Researcher: The binder covers a surface of TonB, an energy transducer from Gammaproteobacteria, made up of a C-terminal strand, a long loop and parts of nearby helices.

The target sequence is: MRILSLLSISLLALSGCASKQEVYLTQSPIKVELQDLQDYWVQTSEDFRFSLKPHIDVPKIGGYVQINYLIDSNGEIFNPTIVESSPEGEWDLIALKALSKLEYVPSESNTLKIPVYVTSEISFQSR

The starting minibinder, 66 residues long, is: NEFEGLDKQTLEEIINDGNSVIRLIANLYYKDGIIYHLHEIVESDLGRREYYYKLNDKDEFELIGQ

Structure prediction before any mutation:
Amino acid sequence: MRILSLLSISLLALSGCASKQEVYLTQSPIKVELQDLQDYWVQTSEDFRFSLKPHIDVPKIGGYVQINYLIDSNGEIFNPTIVESSPEGEWDLIALKALSKLEYVPSESNTLKIPVYVTSEISFQSR
Amino acid sequence: NEFEGLDKQTLEEIINDGNSVIRLIANLYYKDGIIYHLHEIVESDLGRREYYYKLNDKDEFELIGQ
């Protein structure tokens, strides 16, 4: 739904942002550790790409970015917060962009569509 | 050939979502800060996919193969 809303902005042409997605919660979110995320939400799409522009300004050293975020009861990502990054700030924008492309559906055991907060790490190498 | 005289850089992005790992590899073929060819590889539990892009006359990446 969130991805469709972003694409719909392009399809709606001159109407601007026709709708903003609102957080949908079946209950108060719980905090889950990354290793337990699959008990609640699973990734469904491999249509994941770098969103590189032809004119490059990418970091030359590797690193990581840790991002805490909400997966709401529709599987949409909200409230991304950089918890830690190294080198500080270097990969943050690329990591946030990568996160925005993840798509989640409820796992088979998550029939209540329990929303969760989780911290993921996105690591980078440049060589 | 089209790659002659270009520098190469490889970016790798790894996203671990607790049980599956998504690895995105981007091979950049560039000169003077401009990417002329982009080769992307996506690896995950769902399989491996490759995408080949070339810079077009509108300064946009055009998919030319998979």

How does it sit on that surface?

Modeller: Its first strand pairs with the target's strand from Ser123 to Arg127, while its other strands lie against the target loop around Phe48, Phe50 and Pro54. Every structure and effect on binding here comes from a computer prediction of the interface, not from measurement.

Researcher: Taking the best design at each step as the parent, what happens with Tyr30Thr and Tyr53Phe, in the binder's second and fourth strands?

Modeller: The variant comes out behind in the prediction, so the starting design remains the parent. There, Tyr53 hydrogen-bonds to target Arg49, and Tyr30 has no consistent contact. Removing the Tyr53 hydroxyl may cost that bond, but the variant cannot be placed reliably on the target, and either substitution could be responsible.

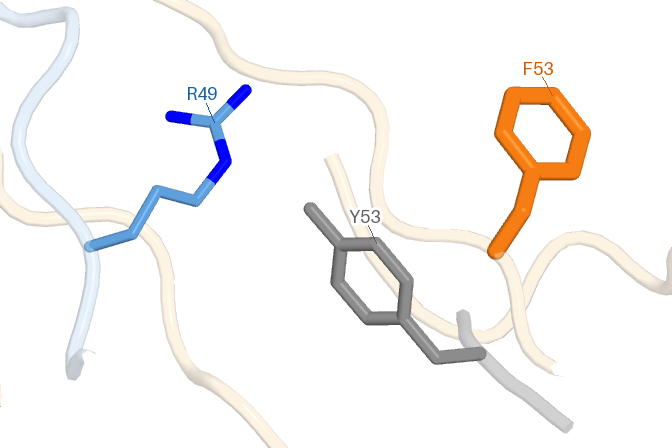
Tyr53Phe near target Arg49, with the variant laid onto the parent's pose, the old side chain gray, the new one orange and the target blue. Each close-up shows one of several predicted models, with close polar atoms joined by dashes; the text goes by what most predictions agree on, which may be fewer bonds.

Researcher: What about Asp17Leu, in the loop after the first strand?

Modeller: Predicted affinity increases greatly, and this becomes the parent. The aspartate only grazes target Leu34, Leu37, Gln43 and Tyr104, whereas leucine rests against target Gln43 and Leu102. Binder Asn16 also gains contact with target Leu34, while binder Ile15 loses target Leu102. This largely nonpolar patch probably suits leucine because burying a carboxylate means stripping away its water.

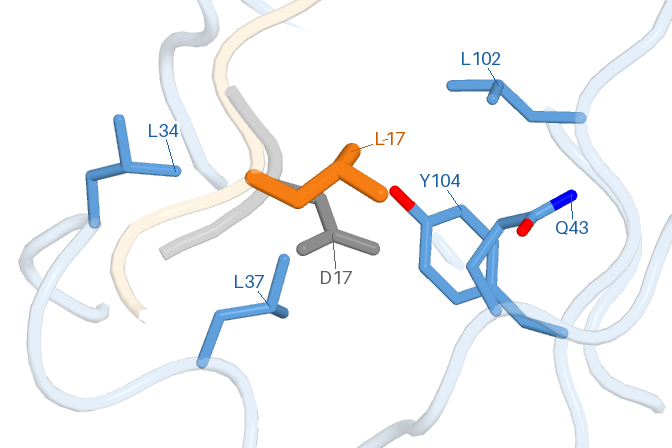
Asp17Leu among target Leu34, Leu37, Gln43, Leu102 and Tyr104.

Researcher: And Glu13Ile in the first strand, with Phe61Met in the fifth?

Modeller: The modelled interface improves, and both are carried forward. Glu13 lies against target Phe50, Ile122 and Phe124, and isoleucine keeps the aromatic contacts without the charge. Met61 retains the phenylalanine's contact with target Pro54 but loses Lys53. Binder Leu11 also changes partners, to target Trp91 and Phe124. Removing a charge from oily surroundings plausibly helps, though the substitutions' effects cannot be separated.

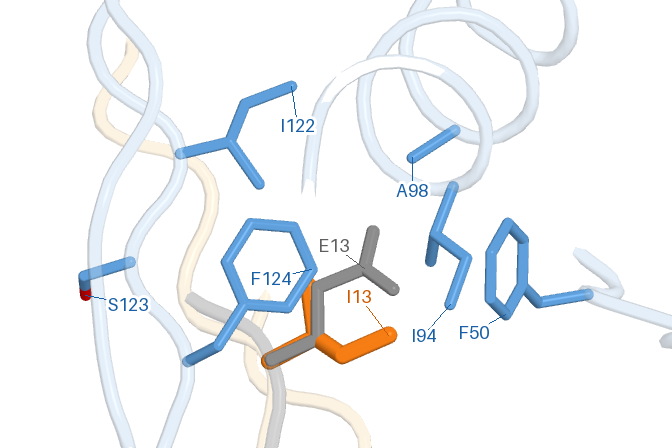
Glu13Ile with nearby target residues, including Phe50, Ile122 and Phe124.

Researcher: How do Leu11Arg in the first strand and Leu46Pro in a loop fare together?

Modeller: The modelled interaction gets much weaker, and the parent stays. Arg11 gives up the leucine's contacts with target Trp91 and Phe124, hydrogen-bonding instead to the target backbone at Val58, Pro59 and Arg127. Leu46 spans target Thr44 to Glu46, but proline reaches only Glu46. The binder shifts, and its Gln9 loses its hold on the target. Lost hydrophobic burial, proline's restricted backbone or both could explain this.

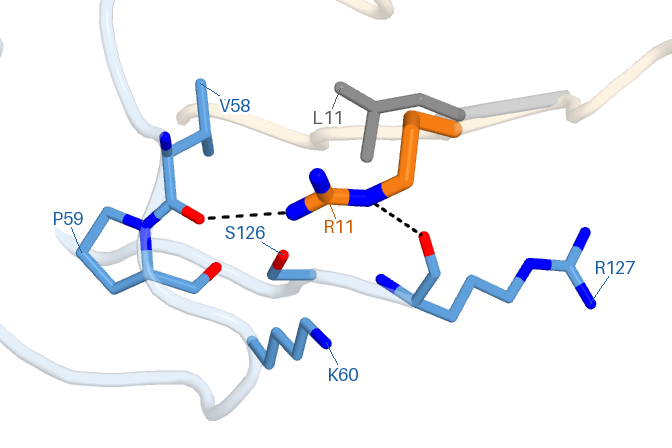
Leu11Arg near target Val58, Pro59, Lys60, Ser126 and Arg127, with the parent laid onto the new pose.

Researcher: What does Tyr51Glu do in the fourth strand?

Modeller: Predicted affinity is about the same, so it is not kept. The tyrosine's contact with target Arg49 becomes a salt bridge. However, the binder's own Arg49 now approaches that target arginine, and binder Tyr53 loses target Ser51, which may offset the attraction.

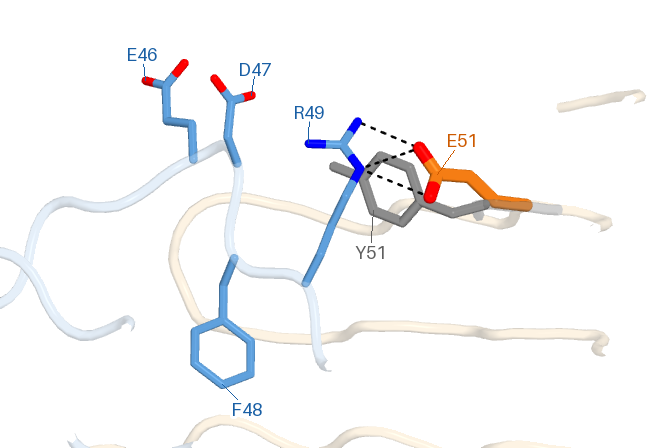
Tyr51Glu beside target Glu46, Asp47, Phe48 and Arg49.

Researcher: And the loop substitution Asn19Gly?

Modeller: It comes out level in the prediction, and Asn19 stays. Asparagine touches and hydrogen-bonds to target Gln38, which glycine scarcely reaches. That bond seems to add little, perhaps because water can replace it.

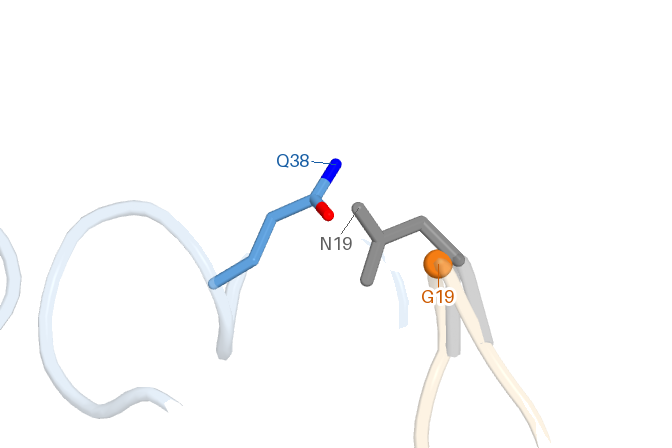
Asn19Gly beside target Gln38.

Researcher: What happens with Glu40Val, in the third strand?

Modeller: This variant is expected to be a stronger binder and becomes the parent. Valine keeps the contact with target Phe50 but lacks the glutamate's hydrogen bond to its backbone. Binder Tyr53 now bonds to that backbone, while binder Tyr51 bonds to target Asp47 and binder Leu17 contacts target Leu102. An uncharged residue that favors strands probably fits better beside the aromatic ring.

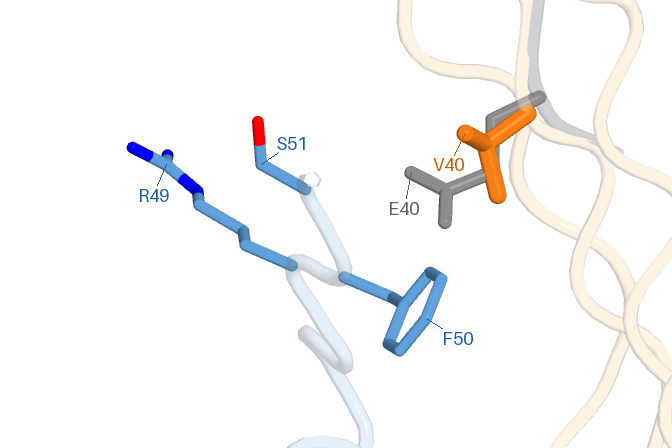
Glu40Val beside target Arg49, Phe50 and Ser51.

Researcher: How about Ile15Val, in the first strand?

Modeller: The modelled interaction hardly changes, and the parent is retained. Isoleucine contacts target Phe48, Leu102 and Ile122. The shorter valine loses Phe48, and binder Asn16 loses target Leu34, but the remaining nonpolar contacts apparently suffice.

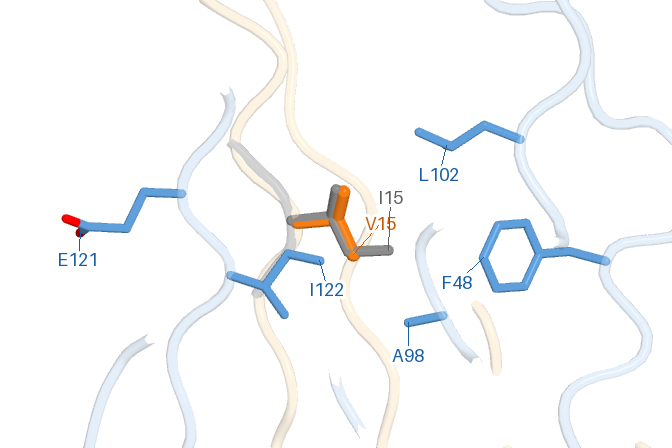
Ile15Val among target Phe48, Ala98, Leu102, Glu121 and Ile122.

Researcher: And Met61Leu, in the fifth strand?

Modeller: Predicted affinity holds steady, so Met61 stays. Both side chains lean on target Pro54, suggesting that either nonpolar shape serves. Binder Gln66 loses its hydrogen bond to target Arg49 at no evident cost.

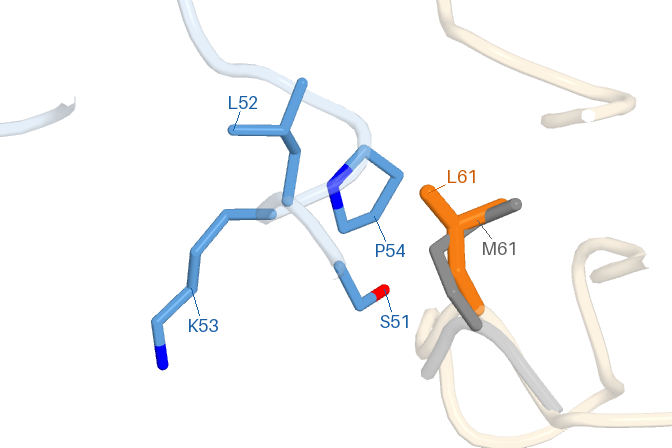
Met61Leu near target Ser51, Leu52, Lys53 and Pro54.

Researcher: Back in the loop, what does Asn19Glu do?

Modeller: The prediction ties it with the parent, which stands. Glutamate still touches target Gln38 but loses the asparagine's hydrogen bond. As with glycine, the bond appears dispensable.

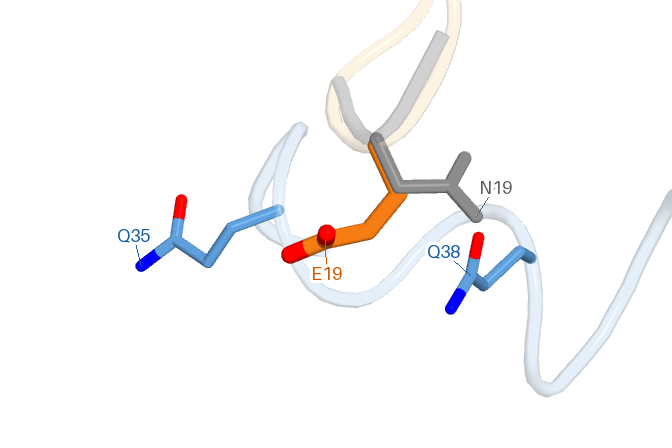
Asn19Glu near target Gln35 and Gln38.

Researcher: What about Tyr51Trp, in the fourth strand?

Modeller: The modelled interface is about as good, and Tyr51 stays. Tyrosine hydrogen-bonds to target Asp47 and the Phe48 backbone, and touches Phe48 and Arg49. Tryptophan covers those residues without the bonds, and binder Gln66 loses its bond to target Arg49. The broader ring may compensate.

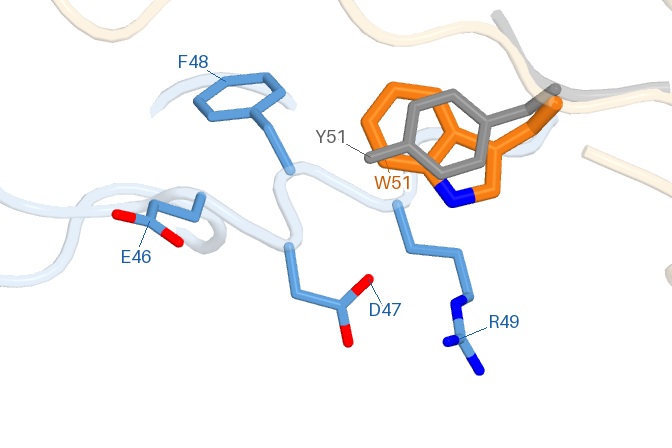
Tyr51Trp beside target Glu46, Asp47, Phe48 and Arg49.

Researcher: Suppose Asn19Gly and Leu46Lys in the loops come with Leu38Gln and Arg49Lys in the third and fourth strands?

Modeller: Predicted affinity is essentially unchanged, and none is kept. Binder Gln38 preserves the leucine's contact with target Ser51 and adds Leu52, bonding to its backbone. Binder Lys49 bonds to the backbone of target Glu46, a residue the arginine only brushes. Meanwhile, Gly19 nearly loses target Gln38, and Lys46 loses target Ser45. These changes may cancel, or each may matter little.

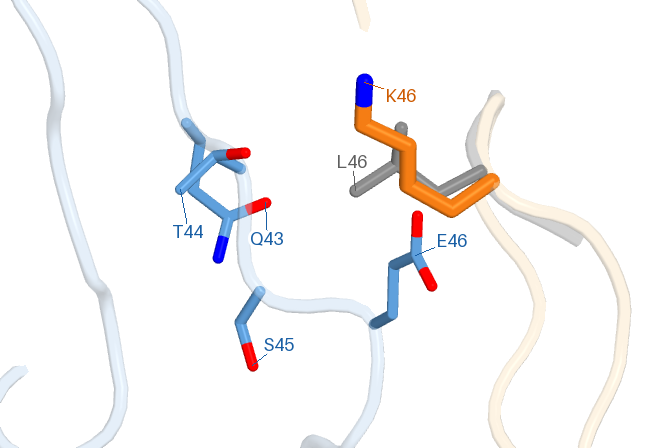
Leu46Lys near target Gln43, Thr44, Ser45 and Glu46.

Researcher: And Leu38Gln and Leu46Lys together with Asp7Glu and Ala26Leu, in the first and second strands?

Modeller: That combination comes out ahead in the prediction and becomes the parent. Leu26 reaches target Phe50 and Leu52, where the alanine has no steady contact. Binder Gln38 again bonds to the target Leu52 backbone, Lys46 largely withdraws from target Thr44 to Glu46, and position 7 has no consistent contact either way. Filling space beside Phe50 is a plausible explanation, but no variant isolates Ala26Leu, so the gain belongs to the set.

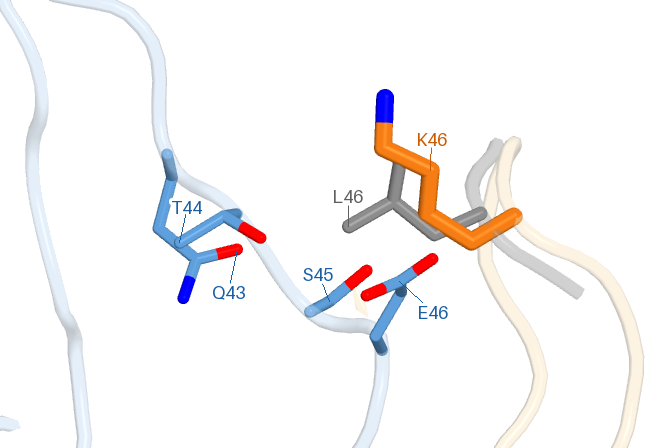
Leu46Lys in this variant, with target Gln43, Thr44, Ser45 and Glu46.

Researcher: What does Thr10Glu do in the first strand?

Modeller: The modelled interaction is no stronger or weaker to speak of, so Thr10 stays. Glutamate keeps the backbone pairing and contact with target Arg127 and adds a salt bridge, while binder Arg49 loses some contact with target Glu46. A charge pair at the end of the target chain may be too exposed to add much.

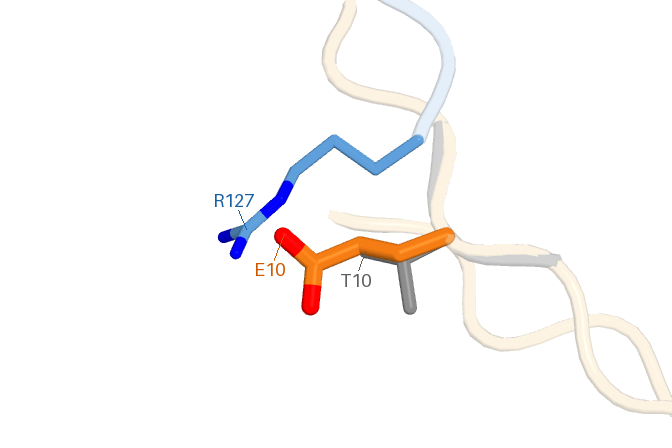
Thr10Glu beside target Arg127.

Researcher: How about Ile14Glu, Leu24Phe, Val40Ala and Ser44Thr, across the first three strands?

Modeller: The modelled interface deteriorates, and the parent stands. Position 14 still pairs with the backbone of target Ser123, position 24 still contacts target Phe48 and Phe50, and position 40 still skims Phe50. Thr44 adds contact with target Phe48. Among other shifts, binder Ile15 trades target Phe48 for Ala98, and binder Leu17 loses target Leu102. The hydrophobic fit may be disturbed, but the contacts single out no substitution.

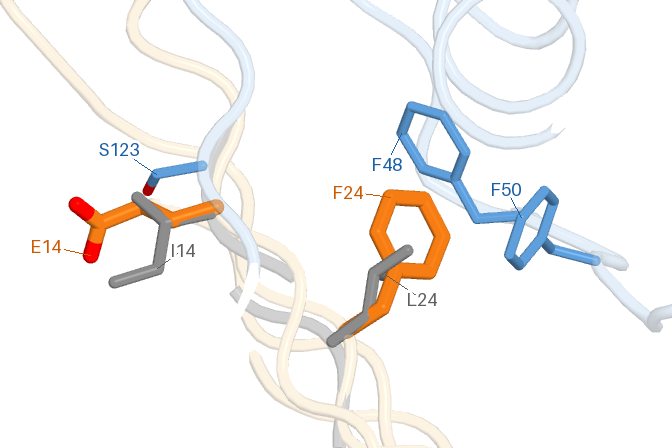
Ile14Glu and Leu24Phe with target Phe48, Phe50 and Ser123.

Researcher: And Arg49Tyr with Leu55Phe, both in the binder's fourth strand?

Modeller: Predicted affinity decreases, so neither is kept. Tyrosine still touches target Glu46 but loses the arginine's hydrogen bond to its backbone. Phe55 sits against target Pro54, as the leucine does. The lost bond, lost charge or added bulk could each contribute.

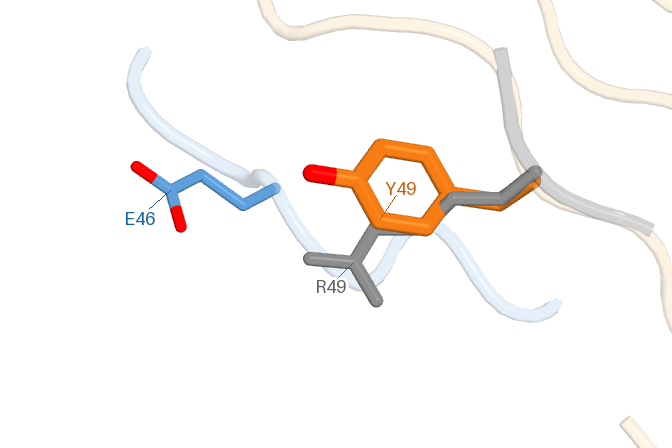
Arg49Tyr beside target Glu46.

Researcher: What happens when Ile15Val is paired with the loop substitution Gly33Val?

Modeller: The variant is expected to bind about as well as the parent, which stays. Val15 again keeps target Leu102 and Ile122 and loses Phe48. Val33, like the glycine, only skirts target Pro54 and His55, so it probably buries little extra surface.

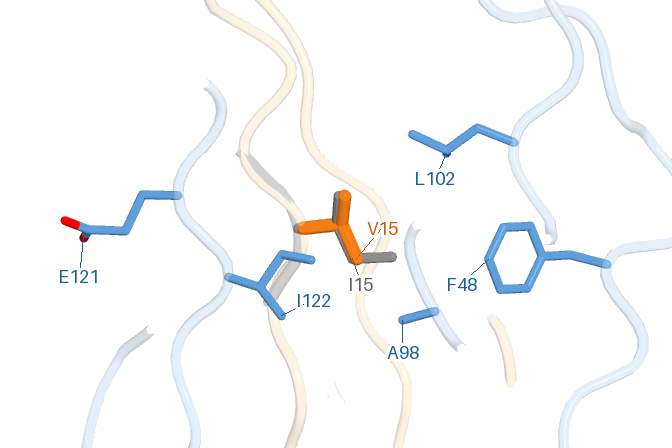
Ile15Val in this variant, with target Phe48, Ala98, Leu102, Glu121 and Ile122.

Researcher: Which design is best overall?

Modeller: The one carrying Asp7Glu, Glu13Ile, Asp17Leu, Ala26Leu, Leu38Gln, Glu40Val, Leu46Lys and Phe61Met. It comes out far ahead of the start in the prediction, with a confidently modelled interface.

Its sequence is: NEFEGLEKQTLEIIINLGNSVIRLILNLYYKDGIIYHQHVIVESDKGRREYYYKLNDKDEMELIGQ

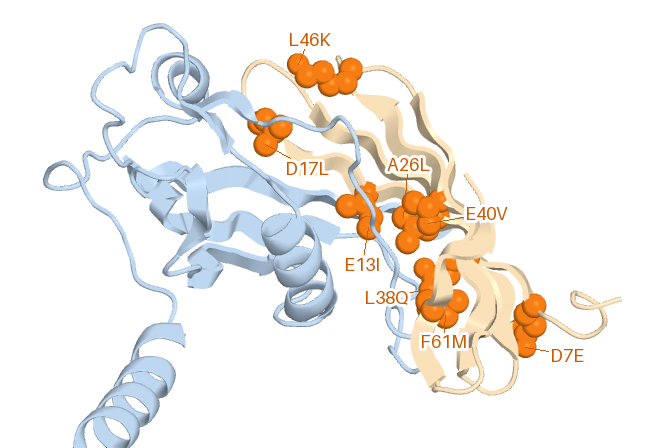
The whole final complex, with the target pale blue, the binder pale orange and side chains that differ from the start as orange spheres.

Researcher: So what does this target want from a binder?

Modeller: The predictions favor strand pairing backed by nonpolar side chains. Binder positions 10, 12, 14 and 16 pair through their backbones with the target strand from Glu121 to Arg127. Alongside, binder Leu11, Ile13 and isoleucine or valine at 15 cover target Trp91, Phe124, Phe50 and Ile122. The clearest preferences are leucine over aspartate at 17, against target Gln43 and Leu102, and valine over glutamate at 40, near target Phe50.

Along the target loop, the favored design sets Leu24 and Leu26 against target Phe50, and Leu55 and methionine or leucine at 61 against target Pro54. Binder Gln38, Arg49 and Tyr53 hydrogen-bond to that loop's backbone, though their individual worth is uncertain. Positions 19 and 51 tolerate the alternatives tried, and extra salt bridges from 10 or 51 bring no predicted gain.

The predictions argue against acidic side chains beside the hydrophobic patches. With less certainty about which substitution is responsible, they also disfavor arginine at 11 with proline at 46, threonine at 30 with phenylalanine at 53, and the combinations that put aromatic rings at 24, 49 or 55.